# Changing a nanobody against an archaeal Lrp/AsnC transcription regulator

The starting design is a nanobody (VHH) modelled against an archaeal transcription regulator of the Lrp/AsnC family.

Target sequence: MVVDHARLGFTNHVFMGVDALPERYLDVGKEFRKVPEIRHAWSSSGDHMFMLELLARDNDHLQDVSDRIRKIAGVTRICPAVVKEALKGEV

Starting nanobody: QVQLQESGGGLVQAGGSLRLSCAASGNVSSILYMGWYRQAPGKEREFVAGIFRGGRTYYADSVKGRFTISRDNAKNTVYLQMNSLKPEDTAVYYCAVLSLDRVSNPDFFDYWGQGTQVTVSS

Numbering runs sequentially along each chain, not by an antibody scheme. All structures and binding effects here come from computation rather than experiment.

The nanobody lies across a target helix spanning P22 to R33 and the neighbouring strand around R39 to W42. Its framework residues Y37, F47 and W112 cover target P22, E23 and L26. In CDR1, Y33 meets target Y25 and L32 meets target S43, while CDR2 places F52 and Y58 against target M49. CDR3 sets L98 and F108 on the helix, rests L100 on target A41, and pairs D110 with target K30 in a salt bridge.

Each mutant is compared with the parent, the best design up to that point.

## Y33F

Y33F is predicted to be neutral. This CDR1 residue packs against target Y25 with or without its hydroxyl, suggesting that the ring supplies the useful contact. The starting design remains the parent.

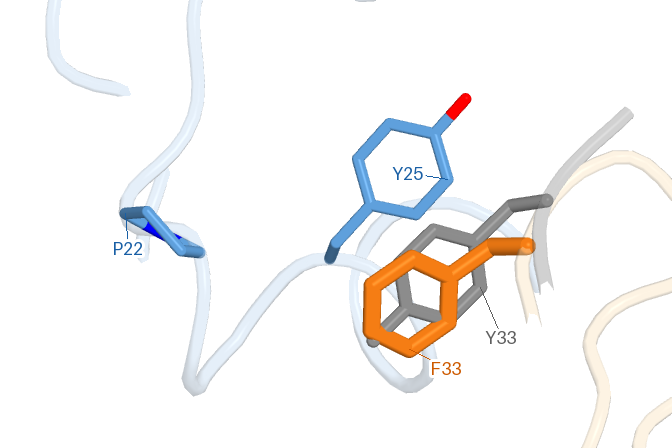
Y33F near target P22 and Y25, with the old side chain gray, the new one orange and target residues blue, as in the other close-ups. Here and below, any dashes link polar atoms that lie close in one sampled model; the description keeps to bonds found in a majority of the models.

## Y33F+F52L

Y33F+F52L is predicted to bind more tightly. Binder F33 now reaches target L26 as well as Y25. In CDR2, L52 keeps the old phenylalanine's contact with target Y25 and trades M49 for S43. Since Y33F alone makes little difference, the gain probably comes from F52L or from the pairing, with the smaller leucine perhaps letting both side chains settle around target Y25. Both changes are carried forward.

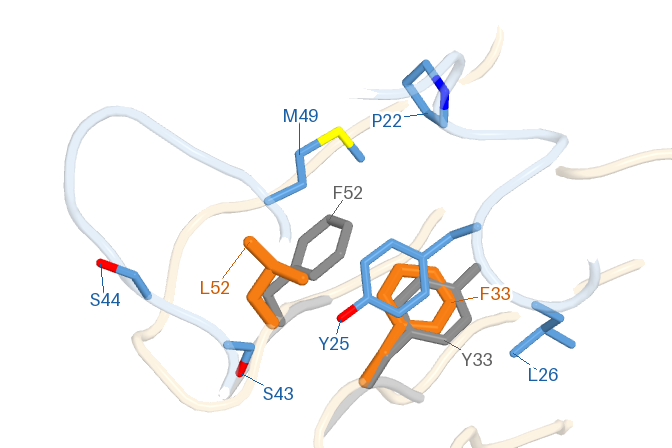
Y33F and F52L among target P22, Y25, L26, S43, S44 and M49.

## D110L

D110L is predicted to be severely damaging. The parent's CDR3 aspartate forms a salt bridge with K30 on the target helix, which leucine cannot do. The mutant has no reliable pose, so its contacts are unknown, but the loss of this charge pair is a plausible cause. The parent is kept.

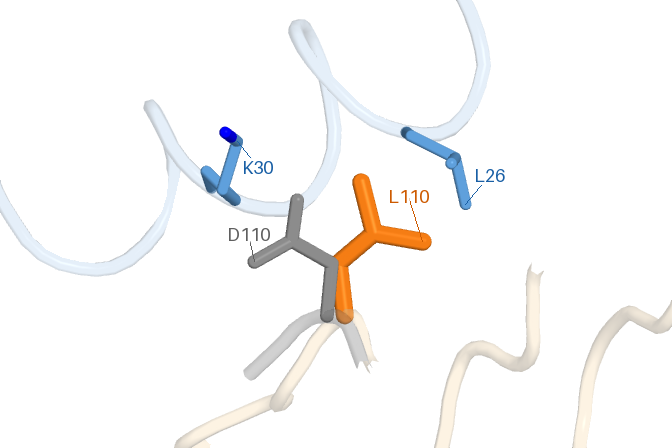
D110L laid onto the parent's pose, beside target L26 and K30.

## L98R

L98R is predicted to be strongly deleterious. In the parent, this CDR3 leucine nestles among target Y25, L26, G29 and F50. Arginine would put a long, charged side chain into that largely nonpolar patch, which may be why no convincing complex emerges. L98 stays.

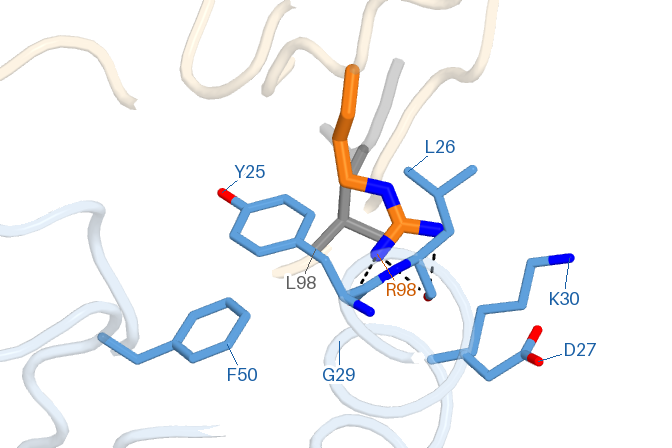
L98R with target Y25, L26, D27, G29, K30 and F50.

## F33R+N105A

The modelled interaction gets much weaker with F33R+N105A, and the pose becomes uncertain. Binder F33 normally lies against target Y25 and L26, a greasy surface that seems ill suited to a charge. N105 in CDR3 hydrogen-bonds to target R39, and alanine has no polar side chain to offer. Either change could be responsible, and neither is kept.

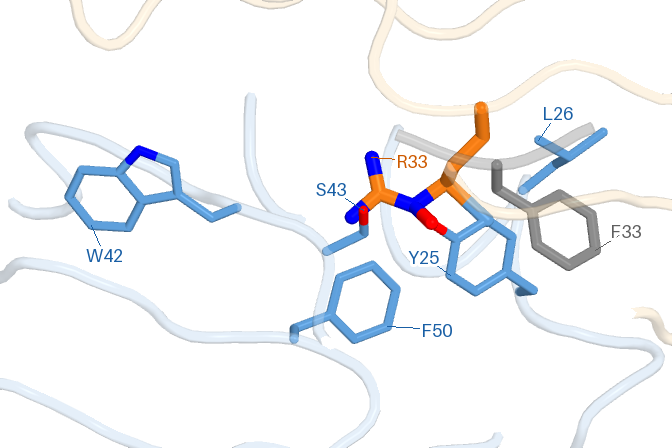
F33R with target Y25, L26, W42, S43 and F50.

## L32N

L32N is predicted to bind far more weakly. The parent's CDR1 leucine packs against target W42 and makes a backbone hydrogen bond to S43. Asparagine only rests against S43, and binder L98 also loses target G29. Binder L100 picks up W42, but a polar amide still appears to be a poor substitute for leucine beside that ring. The parent is unchanged.

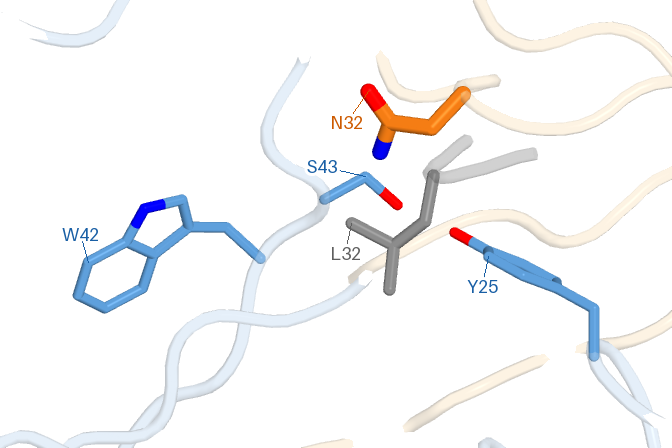
L32N next to target Y25, W42 and S43.

## L32I+F109M

L32I+F109M is predicted to be tolerated. Like asparagine, I32 touches target S43 while giving up W42 and the hydrogen bond, so those losses alone cannot explain the L32N result. Position 109 in CDR3 only grazes target R33 with either side chain. Binder V103 gains a backbone hydrogen bond with target A41, while binder R56 loses its bond to G46. Such shifts may offset one another, or retaining a leucine-sized hydrophobe may be enough. The pair is not adopted.

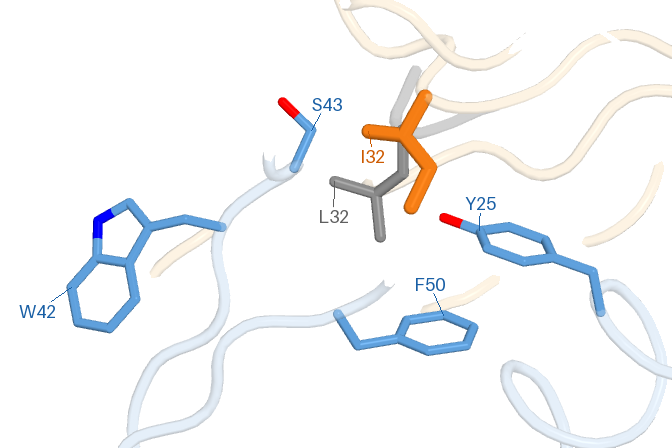
L32I beside target Y25, W42, S43 and F50.

## L100F

With L100F, the modelled interaction gets much stronger. Leucine at this CDR3 position packs against target A41, whereas phenylalanine covers both H40 and A41, probably because a broad ring fits over more of the strand. Elsewhere, binder L32 reaches target A41, R53 meets S44, and G54 forms a backbone hydrogen bond with S43. A few contacts disappear, including that of binder P106 with target I38, so the interface seems to resettle as a whole. This mutant, carrying Y33F+F52L+L100F, becomes the parent.

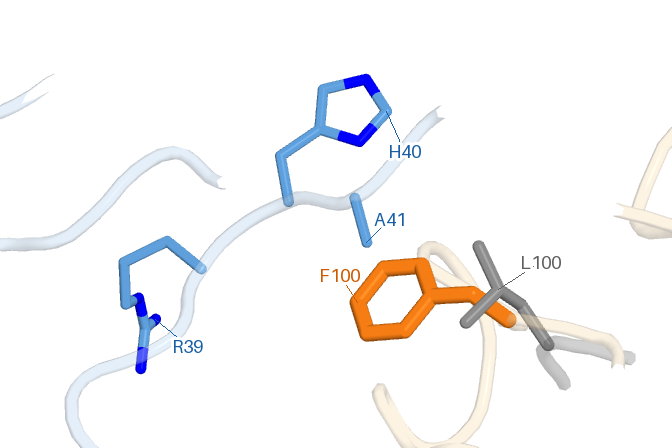
L100F alongside target R39, H40 and A41.

## R56Y

R56Y is predicted to be neutral. In the current parent, this CDR2 arginine hydrogen-bonds to the backbone of target loop residue D47. Tyrosine merely brushes G46, and binder R53 leaves target S44. These contacts appear to contribute little, and the parent stands.

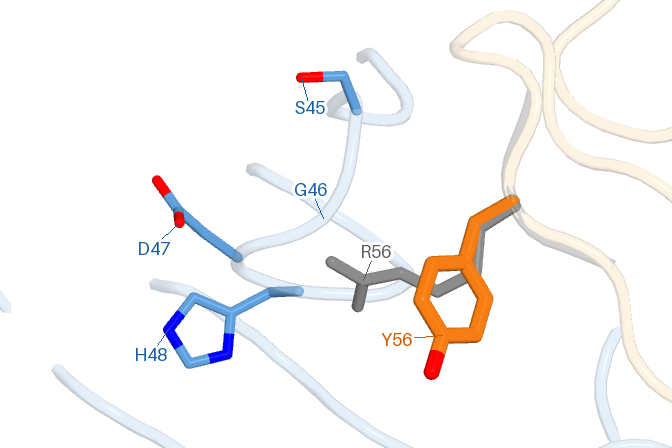
R56Y by target S45, G46, D47 and H48.

## F108Y

F108Y is predicted to be highly damaging. The CDR3 phenylalanine sits between helix and strand, against target G29, F32, I38 and A41, with a backbone hydrogen bond to R33. The tyrosine mutant cannot be placed with confidence. One interpretation is that its hydroxyl would be buried in this nonpolar pocket without a partner. F108 is retained.

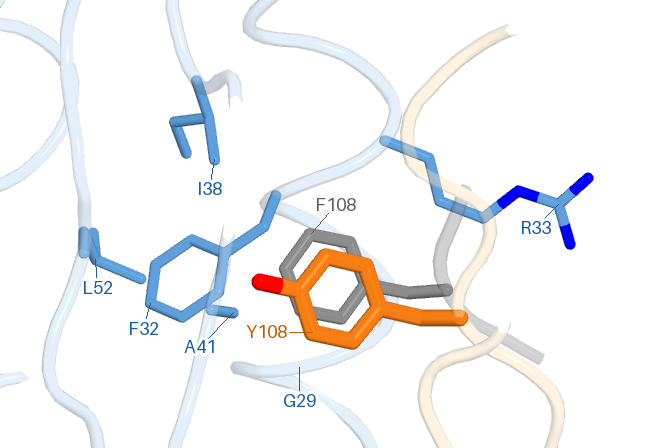
F108Y among target G29, F32, R33, I38, A41 and L52.

## R56S

R56S is predicted to be tolerated. The short serine loses arginine's bond to the target D47 backbone and makes no lasting contact. Target L26 exchanges binder F33 and L98 for D110, with no clear net effect. Together with R56Y, this suggests that position 56 is permissive. The parent keeps its arginine.

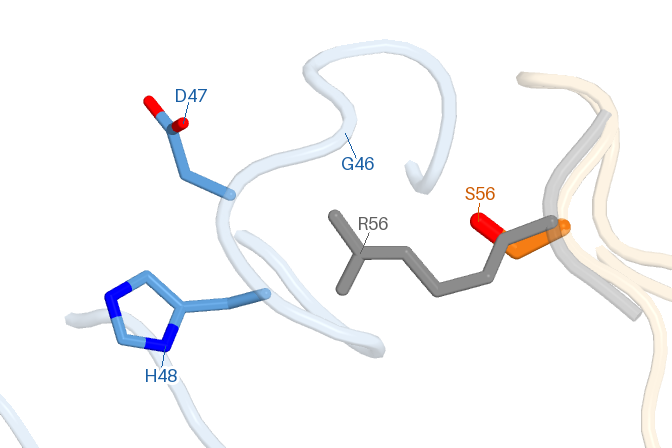
R56S near target G46, D47 and H48.

## L32Y

L32Y is predicted to bind much more weakly. Binder L32 now lies against target A41 and W42 and retains its backbone bond to S43. With tyrosine there is no dependable pose to inspect, though a rigid, bulky ring may simply be too large for the space. The change is dropped.

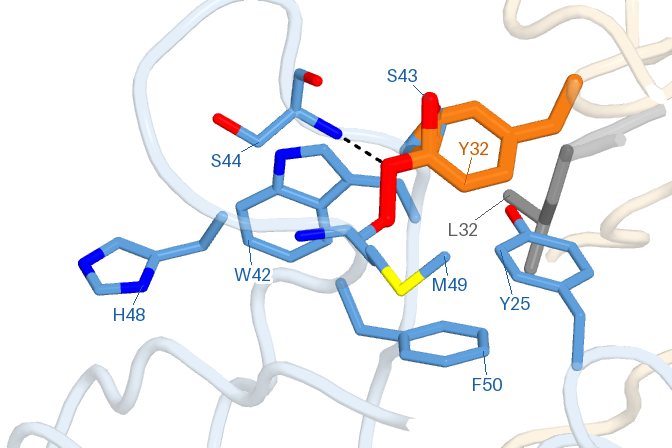
L32Y with target Y25, W42, S43, S44, H48, M49 and F50.

## R102G

The modelled interaction is essentially unchanged by R102G. The CDR3 arginine leans on target H40, and glycine has no steady contact. Binder R56 loses its bond to target D47, and the contacts around target L26 shift as they do with R56S. The arginine side chain therefore looks dispensable, but removing it brings no gain, and the parent remains.

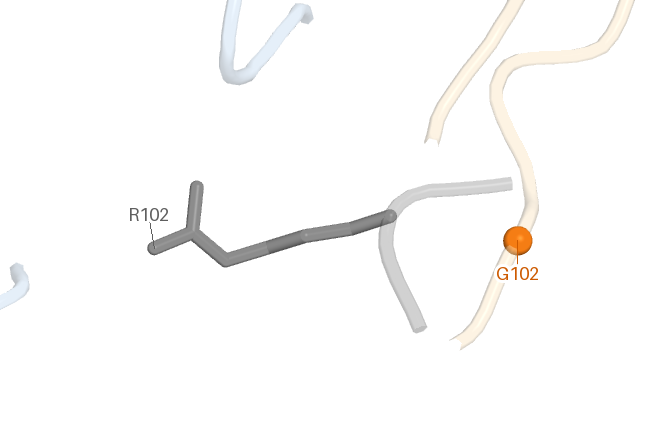
R102G with the parent laid onto the mutant's pose, where no target residue is close enough to be drawn.

## G54L+F108W

G54L+F108W is predicted to be deleterious. In CDR2, L54 touches target S45 but loses glycine's backbone hydrogen bond with S43. W108 keeps the phenylalanine's contacts and adds packing against target R33, F50 and L52. More contact does not guarantee a better fit: tryptophan may crowd the pocket, or leucine may disturb a backbone shape that glycine allows. The two effects cannot be separated, and both changes are discarded.

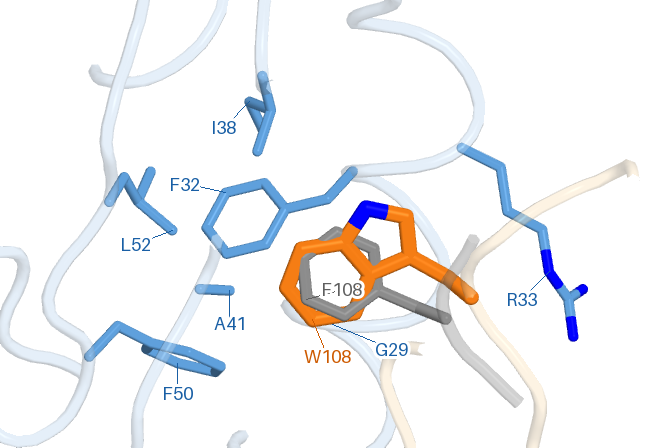
F108W surrounded by target G29, F32, R33, I38, A41, F50 and L52.

## L52R

L52R is predicted to bind more weakly. Binder L52 packs against target Y25, S43 and M49. Arginine keeps Y25 and M49 and adds hydrogen bonds to the backbone of target S44, G46 and H48, but neighbouring binder R53 loses its hold on S43 and S44. The new bonds may not repay that loss and the cost of stripping water from a charged group. Leucine stays.

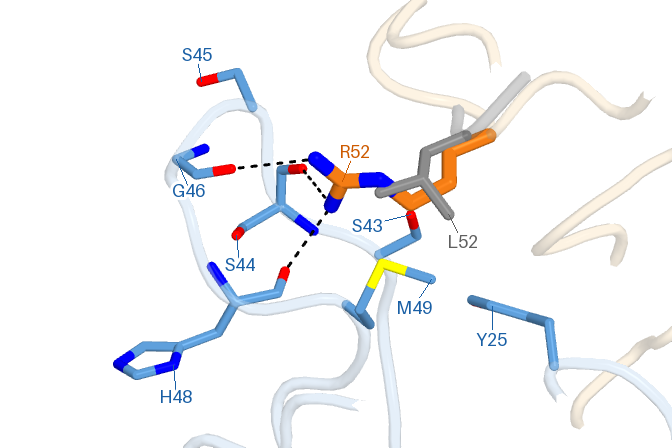
L52R amid target Y25, S43 to G46, H48 and M49.

## L32V+F33Y

L32V+F33Y is predicted to be very damaging. In CDR1, V32 keeps target W42 and the backbone bond to S43 but no longer reaches A41. Y33 touches target Y25 and L26 just as phenylalanine does, and binder R53 loses target S44. These modest differences do not explain so large a drop. Valine may underfill its site, but the restored hydroxyl could also matter in this background. Neither change is carried forward.

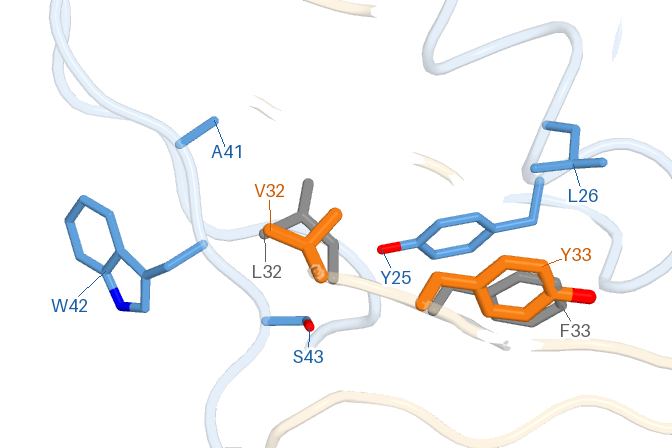
L32V and F33Y with target Y25, L26, A41, W42 and S43.

## Y58T+F100V

The modelled interaction gets far weaker with Y58T+F100V. In CDR2, T58 keeps target P22 but loses tyrosine's contact with M49. V100 loses target H40 and scarcely reaches A41, while binder L52 and R53 lose their contacts with the target's S43–S44 loop segment. The result is consistent with the value of a ring at 100, although the two changes are not separated. The parent is kept.

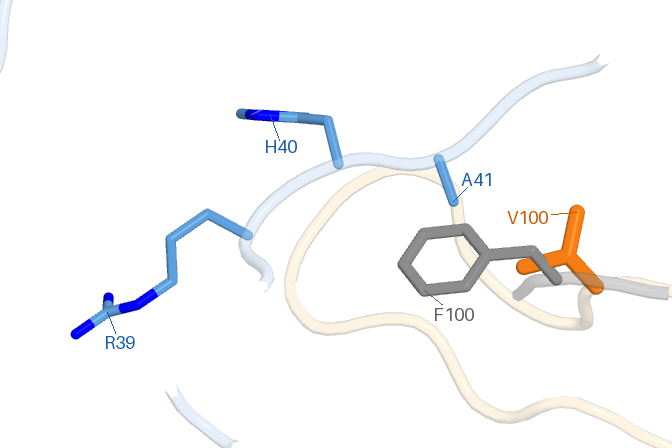
F100V beside target R39, H40 and A41.

## R102I

R102I is predicted to be neutral. Isoleucine only skims target R39 and H40, where arginine packs against H40. Binder R56 again loses its bond to target D47 at no evident cost. As with glycine, the outcome suggests that little depends on this side chain, and the parent stays.

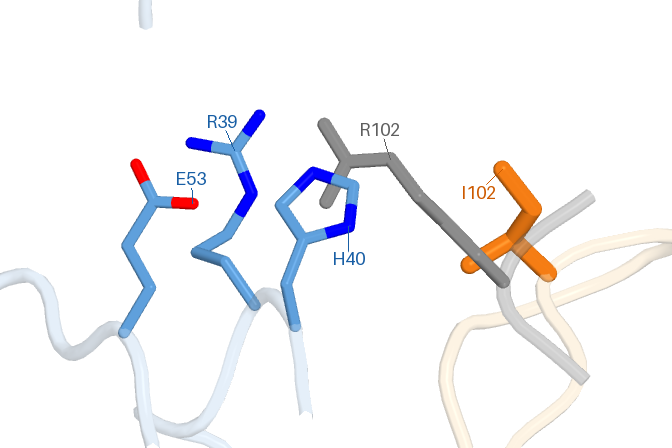
R102I near target R39, H40 and E53.

## The final design

The best design overall is Y33F+F52L+L100F. It has a confidently modelled interface and is predicted to bind much more tightly than the starting nanobody.

Final sequence: QVQLQESGGGLVQAGGSLRLSCAASGNVSSILFMGWYRQAPGKEREFVAGILRGGRTYYADSVKGRFTISRDNAKNTVYLQMNSLKPEDTAVYYCAVLSFDRVSNPDFFDYWGQGTQVTVSS

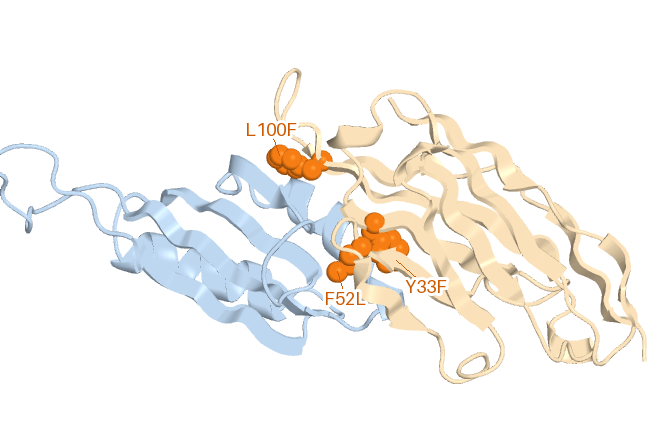
The whole final complex, with the target pale blue, the binder pale orange and the side chains that differ from the start as orange spheres.

## What this target wants from a binder

The predictions favor well-fitted nonpolar side chains across the target's helix and adjoining strand. In CDR3, that means leucine at 98 against target Y25, L26, G29 and F50, phenylalanine at 100 over H40 and A41, and phenylalanine at 108 in the pocket lined by F32 and I38. They also favor aspartate at 110, which pairs with target K30 and, in the final model, R33.

In CDR1 and CDR2, the preferred arrangement is leucine at 32 beside target W42, with phenylalanine at 33 and leucine at 52 around target Y25. Isoleucine at 32 is tolerated in the one combination tried. Binder G54 and Y58 are reasonable to keep, although each is changed only in a pair, and the framework contacts on the helix are untested. Binder positions 56 and 102 accept quite different side chains with little predicted effect.

The predictions argue against arginine at binder positions 52 or 98, asparagine or tyrosine at 32, an added hydroxyl at 108, and replacing the acid at 110 with leucine. Extra bulk or extra hydrogen bonds are not enough on their own: the models favor side chains that match the size and polarity of the patch they cover.